Side-chain swaps in an antibody Fv against a winged helix DNA-binding protein

A helix-borne arginine, within reach of both antibody chains, marked the site studied on this winged helix DNA-binding protein from Actinomycetota. All structures and effects on binding came from computation rather than measurement.

Target, possibly one domain of the protein: MAEWSFLTKHAAVLLCIAQDPGARLRDIAAAVDVTERTAHGIVADLAEGGYVVKKREGRRNSYQIQPHLPLHTPVGRERTIGEVLGVLMDGSTKRRSQRRA

Starting Fv: VH: DVQLQESGPSLVKPSQTLSLTCSVTGDLESFEGVSWIRKFPGNRLEYMGYVDEDDSVYYNPSLKSRISITRDTSKNQYYLDLNSVTTEDTATYYCANFAPRYWGQGTLVTVSA VL: DIVLTQSPATLSVTPGNSVSLSCRASQSVDNLLHWYQQKSHESPRLLIKYASTRVSGIPSRFSGSGSGTDFTLSINSVETEDFGMYFCQQDKTNLVTFGGGTKLEIK

This is the structural model for those sequences.
């Protein structure tokens, strides 16, 4: 049985960050089914592309998405990453307690 | 934009502790930890373990009783200690970023009487 | 442990010819397989990440393919600076493992 997803690991990690900018990478890694070390590598790729900025705040990290940048793809570049993430997050409307810090 | 450099003794006697330092410079805001890897004579590579920015560690089970990986955040230095070395620990030791992807230049450590 | 088996151990090639290097994993590593080049007295240099993504600055003559357990690094029109060791590495598990390497040498 072949497994596939509409989202790459990079897109899935970015979506996790959009849902919780202060998420620990070990939790993101578990959600995306990669090791924490691989999740760090994916975040490094996203940062190299300018899509996230990592901030160290005390003992934890937070990640700021750059929502104005175009999709990282040969097609659909007229859309920004913020527009796409917004659609994906709106489709998963949740109870407010899941989004409070 | 991150540079890693290993330092420490090039010769260690059997039964002693091998101690190495990885000094990290450059853009440190994106730097999330250090992995240690060694290359034996004959080109076999062995992942030794890591320490991350939260001081969490992972050690290769084959080394777990002998290895310690630590860091000093004030100096941006990362340390490898390998206890009770034998001649079979002779290798080139590398530090690398956490992933790993970018490696230091490496330092040859010879274990010999 | 995930064992990575590289073949051949040594590959002799005349510059200008093309070669393929094999890496086989003892169990699936998805696309979490990476390729390094290491020349004499140098540190390993990442060439290909995620099986097929060429790292910035790596010449287009290098390409990677495969997923799961069977992976290939291809070098089209080998140049003299390409001679050296090539290693595959997986990071599907917490214990990173490497292949035994393929030495690419001048014929």
């Amino acid at each position: 049985m072949a497994e596939w997803s509409f989202l790459t690991k990079h897109a899935a990690v970015l979506l996790c960050i959009a849902q919780d900018p202060g998420a620990r990478l070990r939790d993101i890694a578990a959600a995306v089914d990669v090791t924490e070390r691989t999740a760090h590598g994916i975040v490094a790729d996203l940062a190299e592309g300018g899509y996230v900025v990592k901030k160290r705040e005390g003992r934890r990290n937070s990640y700021q998405i750059q929502p104005h940048l175009p999709l990282h793809t040969p097609v659909g570049r007229e859309r920004t990453i913020g527009e796409v993430l917004g659609v994906l997050m709106d489709g998963s409307t949740k109870r407010r307690s899941q989004r409070r810090a | 934009d991150v540079q890693l450099q290993e330092s420490g003794p090039s010769l260690v006697k059997p039964s002693q502790t091998l101690s190495l330092t990885c000094s990290v410079t450059g853009d440190l805001e994106s730097f999330e930890g250090v992995s240690w890897i060694r290359k034996f004579p004959g080109n076999r590579l062995e992942y030794m373990g890591y320490v991350d920015e939260d001081d969490s560690v992972y050690y290769n089970p084959s080394l777990k009783s002998r290895i310690s990986i630590t860091r000093d955040t004030s100096k941006n230095q990362y340390y490898l200690d390998l206890n009770s070395v034998t001649t079979e620990d002779t290798a080139t030791y590398y530090c690398a970023n956490f992933a790993p992807r970018y490696w230091g230049q490496g330092t040859l450590v010879t274990v010999s009487a | 442990d995930i064992v990575l088996t590289q073949s051949p151990a040594t590959l002799s090639v005349t510059p200008g010819n093309s070669v393929s290097l094999s890496c086989r994993a003892s169990q699936s590593v998805d696309n979490l397989l990476h390729w390094y080049q290491q020349k004499s007295h140098e540190s390993p240099r990442l060439l290909i990440k995620y099986a097929s993504t060429r790292v910035s600055g790596i010449p287009s003559r290098f390409s990677g393919s495969g997923s799961g357990t069977d992976f290939t690094l291809s070098i089209n029109s080998v140049e003299t600076e390409d001679f050296g060791m090539y290693f595959c590495q997986q990071d599907k598990t917490n214990l990173v493992t490497f292949g035994g390497g393929t030495k690419l040498e001048i014929k």

Binder residues are labelled HC (heavy chain) or LC (light chain) and numbered sequentially along each chain; unlabelled residues are the target's. Each variant was built on and compared with the current lead, initially the starting Fv.

Variant 1. LC V96D was a predicted loss for binding. In CDR-L3, LC Val96 had only grazed Arg37, whereas the aspartate formed a salt bridge with it. HC Tyr47 and HC Tyr50 also reached Arg37, but HC Arg101 lost its hydrogen bond to the Gly41 backbone. Stripping water from a carboxylate between the chains may have cost more than the bridge repaid.

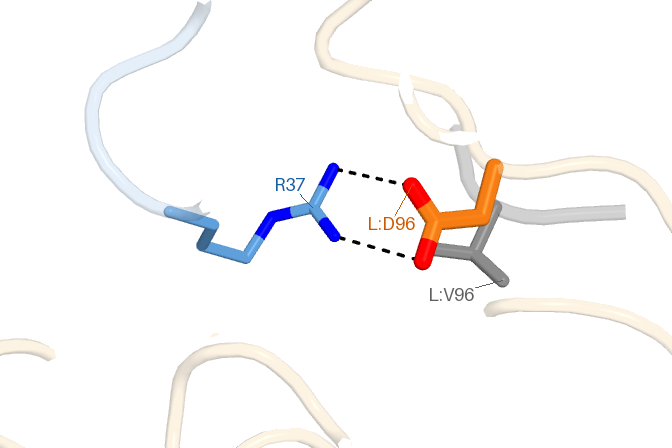
LC V96D beside Arg37, with the old side chain gray, the new one orange and target residues blue. Dashes in these pictures mark polar contacts in a single prediction; the description keeps to bonds found in a majority of the models.

Variant 2. Introduced together, HC F98L and HC A99S were a predicted improvement. In CDR-H3, HC Phe98 had rested against Arg37 and His40, and the smaller leucine retained only His40. HC Ala99 had made a backbone hydrogen bond to Arg37, while the serine merely brushed Arg37 and Gly41. These thinner contacts did not explain the gain, and neither swap could be credited alone. Both were carried forward.

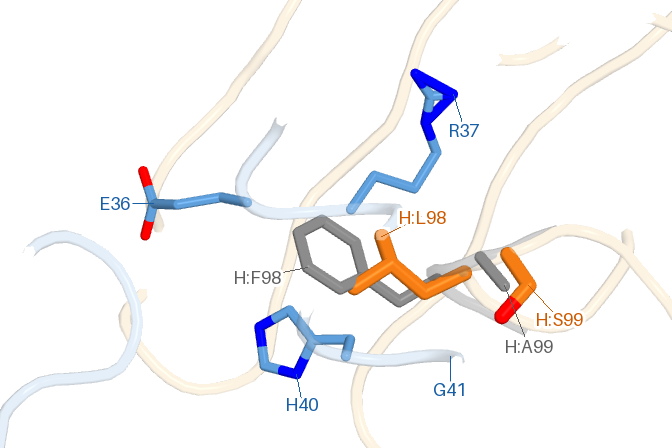
HC F98L and HC A99S with Glu36, Arg37, His40 and Gly41.

Variant 3. Relative to the current lead, HC D54N with LC Y50V was predicted to bind worse. Neutralizing HC Asp54 in CDR-H2 removed its salt bridge to Arg56, and neighbouring HC Glu53 also let go of that arginine. In CDR-L2, valine preserved the contact of LC Tyr50 with His10 but had no hydroxyl to bond with Asp45. Either swap could have been responsible.

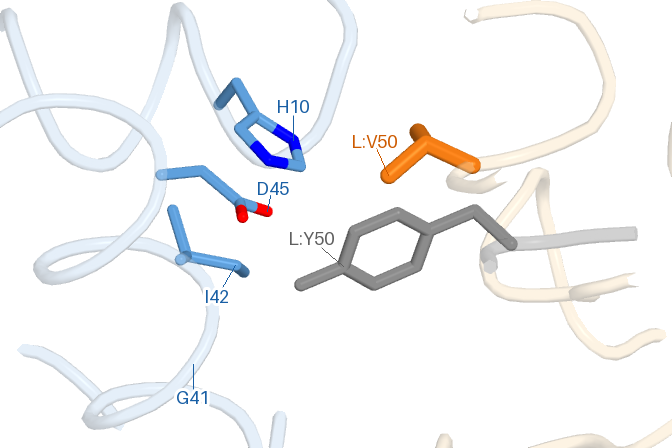
LC Y50V with His10, Gly41, Ile42 and Asp45.

Variant 4. With HC S30D adopted, the modelled binder held the target about as before. Serine and aspartate alike made only glancing contact with Lys54 from CDR-H1, so the added charge apparently found no partner. LC Asp91 gained a hydrogen bond to Thr38, but the current lead was retained.

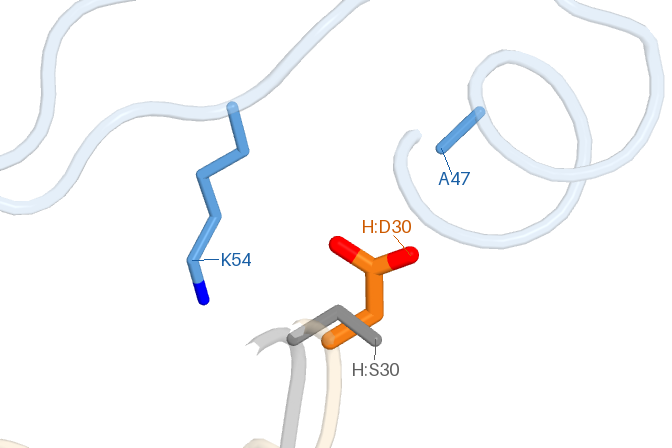
HC S30D with Ala47 and Lys54.

Variant 5. The pairing of HC E53I and HC S99E was a computed loss for binding. HC Glu53 had formed salt bridges with Lys54 and Arg56 and a hydrogen bond with Asn61. Isoleucine scarcely reached Arg56, and the bridge from HC Asp54 to that residue also disappeared. HC Glu99 gained a backbone hydrogen bond to Arg37 and lay against His40 and Gly41. A hydrocarbon plausibly suited the basic strands poorly, although the swaps were not separated.

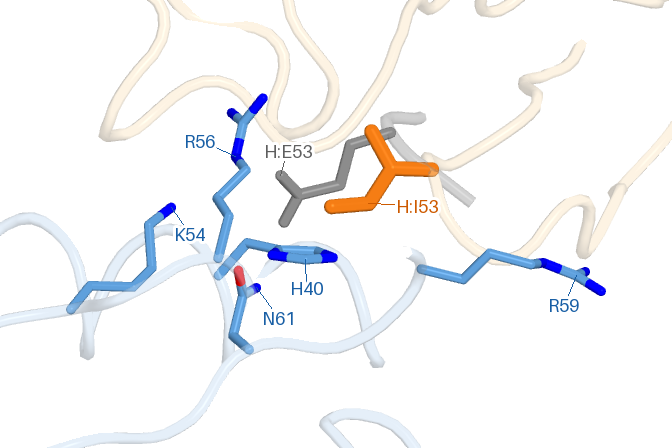
HC E53I with His40, Lys54, Arg56, Arg59 and Asn61.

Variant 6. With LC Y50K in place, predicted binding fell. Lysine turned the tyrosine's hydrogen bond to Asp45 into a salt bridge but gave up His10, and HC Arg101 lost contact with Gly41. Since the valine of variant 3 had kept only the His10 contact, tyrosine may have been valuable for serving both partners.

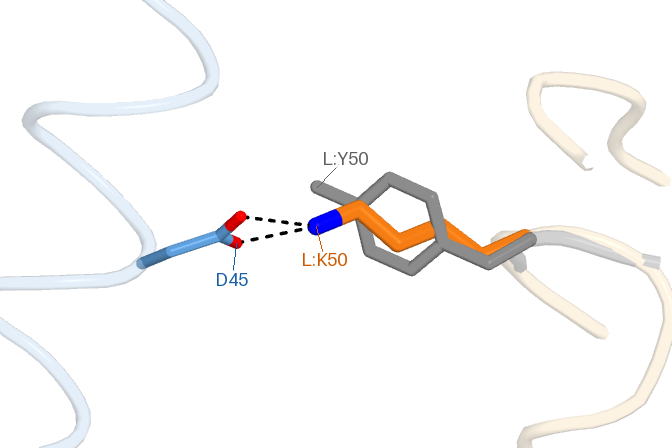
LC Y50K beside Asp45, with the old binder laid onto the new pose.

Variant 7. HC R101N amounted to a predicted loss. From CDR-H3, HC Arg101 had lain against Gly41, hydrogen-bonded to its backbone and formed a salt bridge with Asp45. The shorter, neutral asparagine held no lasting contact, and HC Glu53 lost interactions with Lys54 and Arg56. New backbone bonds to His40 did not compensate, suggesting that this position needed reach and positive charge.

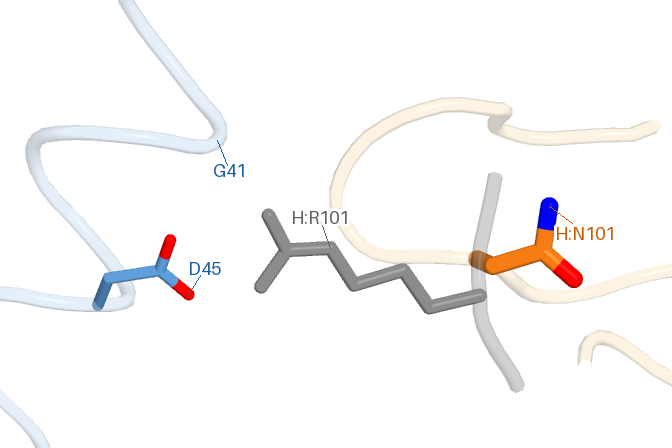
HC R101N with Gly41 and Asp45.

Variant 8. Introduced into the current lead, LC V96A improved predicted binding. LC Val96 had by now been resting against Arg37, which alanine hardly reached. Instead, HC Tyr47 and HC Tyr50 closed against the arginine, and HC Tyr50 hydrogen-bonded to Glu36. The tyrosines had also approached in variant 1, so alanine's advantage may have been making room without burying a charge. The swap was kept.

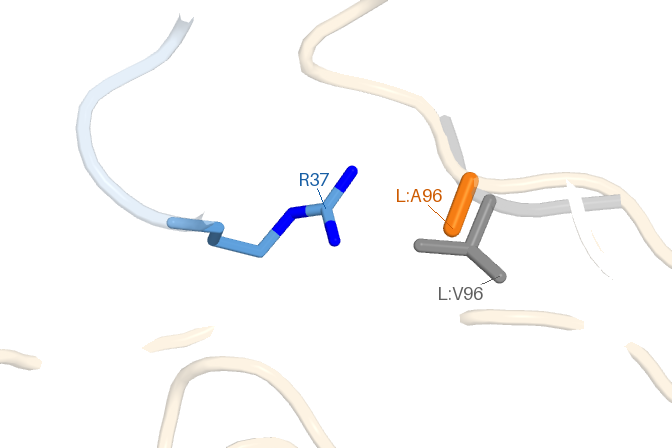
LC V96A beside Arg37.

Variant 9. Relative to the current lead, HC F31N was expected to bind better. HC Phe31 in CDR-H1 had only skimmed Lys54. Asparagine settled against Arg56, Arg59 and Arg60, hydrogen-bonding to Arg56, Asn61 and the backbone of Gly58 and Arg60. HC Asp27 took up a salt bridge with Arg56 and HC Leu28 met Lys54, while HC Glu53 released both. A compact amide, able to donate and accept hydrogen bonds, probably suited this polar loop better than an aromatic ring. This variant became the current lead.

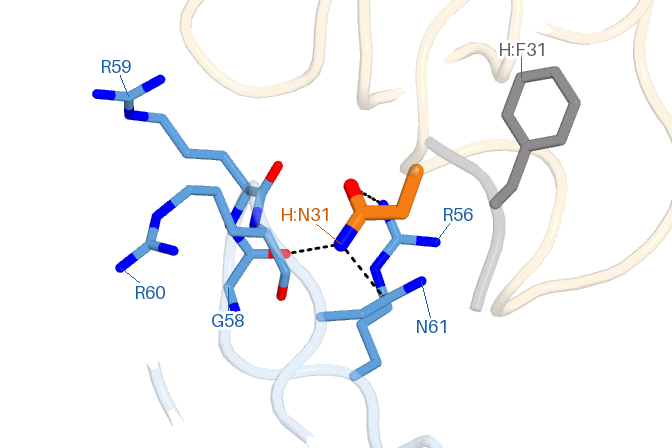
HC F31N with Arg56, Gly58, Arg59, Arg60 and Asn61, the old binder laid onto the new pose.

Variant 10. Once LC K92Q was made, the modelled binder held the target much as before. Both side chains at this CDR-L3 position were marginal to Thr35, so the charge seemed to matter little. LC Asp91 lost contacts with Arg37 and Thr38, while framework LC Lys49 gained a salt bridge to Glu48. The swap was not kept.

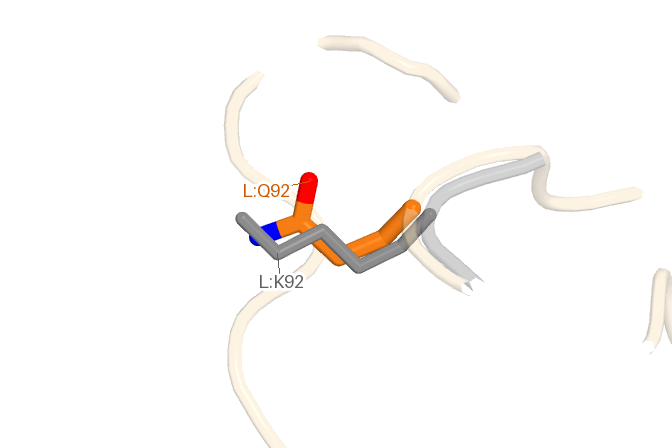
LC K92Q, with no target residue close enough to be drawn.

Variant 11. HC D54S combined with HC L98S was a large predicted loss. In the current lead, HC Asp54 formed salt bridges with Arg24, Arg26 and Arg60, whereas serine kept no stable contact. HC Ser98 only brushed Arg37 and His40, giving up the leucine's snug fit against the latter. HC Asp27 and HC Leu28 also lost strand contacts. Removing an acid from an arginine cluster was a likely cause, but its share could not be isolated.

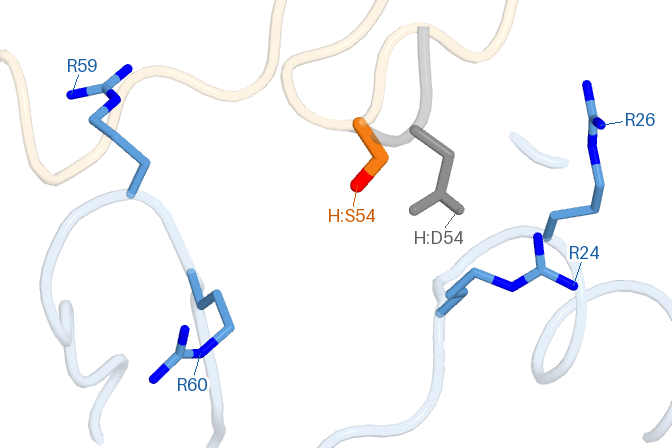
HC D54S with Arg24, Arg26, Arg59 and Arg60.

Variant 12. With HC D27Q in place, computed binding stayed roughly level. Glutamine preserved this CDR-H1 position's backbone hydrogen bond to Arg56 but lost the aspartate's salt bridge and close fit. The bridge evidently added little, perhaps because it was exposed to water. The current lead stood.

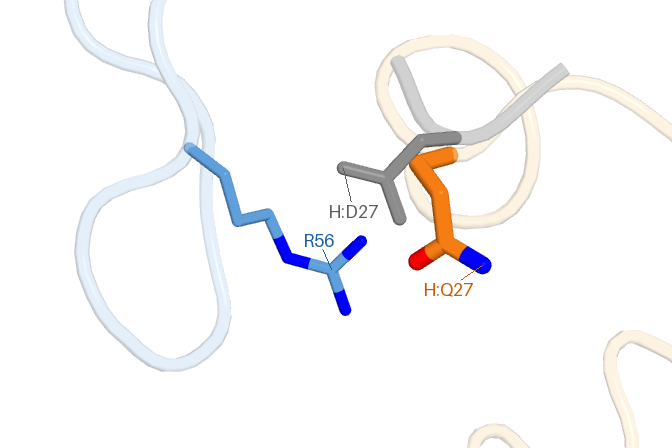
HC D27Q beside Arg56.

Variant 13. HC D27W was, by prediction, essentially a non-event. Tryptophan kept none of the aspartate's contacts with Arg56, and HC Leu28 came away from Lys54, Lys55 and Arg56. HC Glu53 re-engaged Lys54 and Asn61, which may have offset those losses. The swap was set aside.

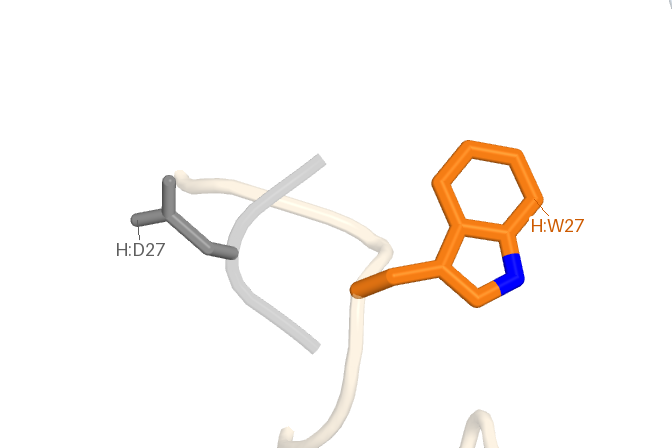
HC D27W, the old binder laid onto the new pose, with no target residue close enough to be drawn.

Variant 14. Introduced into this binder, HC S35E was a predicted setback. HC Ser35 in CDR-H1 had been at the edge of Arg37's reach, and glutamate formed a salt bridge with it. However, the pose shifted, bringing HC Arg101 near the like-charged Arg37 and breaking contacts from HC Asp27 to Arg56 and HC Leu28 to Lys54. As in variant 1, an extra acid here apparently cost more than it returned.

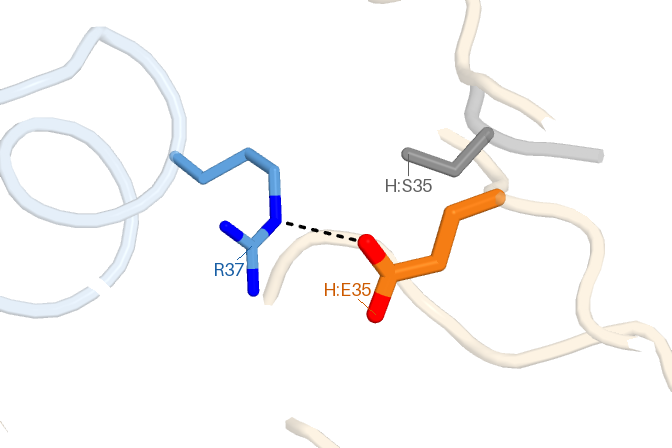
HC S35E beside Arg37.

Variant 15. Relative to the current lead, HC D27Y with LC N94F was predicted to bind about the same. Tyrosine lay against Arg56 and kept the backbone hydrogen bond, though not the salt bridge. In CDR-L3, phenylalanine retained the bond from LC Asn94 to Arg37, presumably because it used the main chain. Neither swap was carried forward.

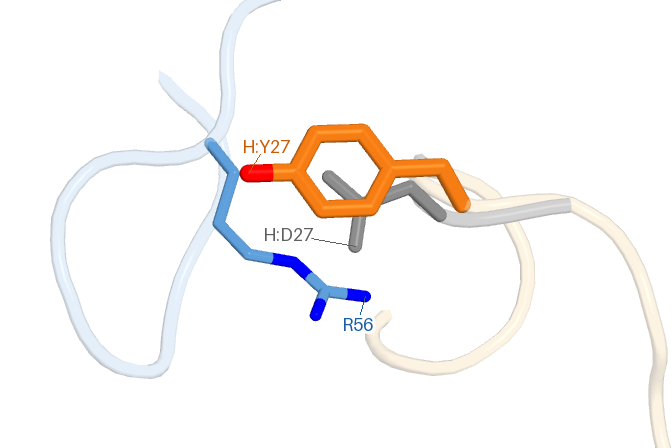
HC D27Y beside Arg56.

The best design overall was variant 9, carrying HC F31N, HC F98L, HC A99S and LC V96A. It was predicted to bind far better than the starting Fv, with a confidently modelled interface.

Final Fv: VH: DVQLQESGPSLVKPSQTLSLTCSVTGDLESNEGVSWIRKFPGNRLEYMGYVDEDDSVYYNPSLKSRISITRDTSKNQYYLDLNSVTTEDTATYYCANLSPRYWGQGTLVTVSA VL: DIVLTQSPATLSVTPGNSVSLSCRASQSVDNLLHWYQQKSHESPRLLIKYASTRVSGIPSRFSGSGSGTDFTLSINSVETEDFGMYFCQQDKTNLATFGGGTKLEIK

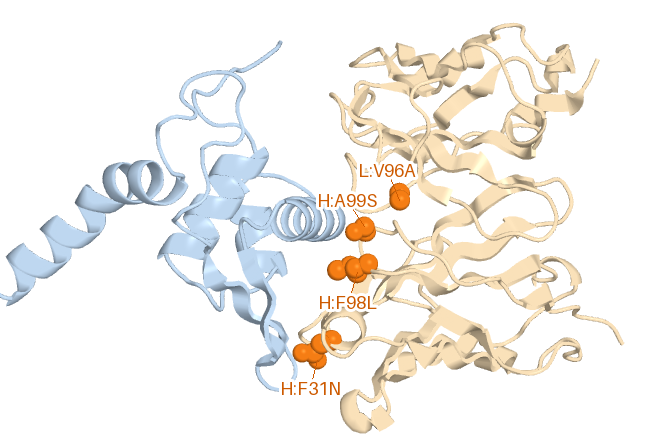
The final complex, with the target pale blue, the binder pale orange and side chains that differ from the start as orange spheres.

For this target, the predictions favored a small polar amide at HC 31 for the Arg56 to Asn61 stretch, and a small, uncharged side chain at LC 96, with HC Tyr47, HC Tyr50 and LC Asp91 surrounding Arg37. Near Asp45, they favored a long cation at HC 101 and a tyrosine at LC 50 that also reached His10. Paired swaps supported, less directly, acids at HC 53 and HC 54 facing the basic residues, and leucine and serine at HC 98 and HC 99 beside His40. HC 27 tolerated varied side chains, and the swaps tried at HC 30, LC 92 and LC 94 mattered little. The predictions argued against stripping established charge pairs at HC 54 or HC 101, and against adding acids at LC 96 or HC 35, even though each made a salt bridge to Arg37.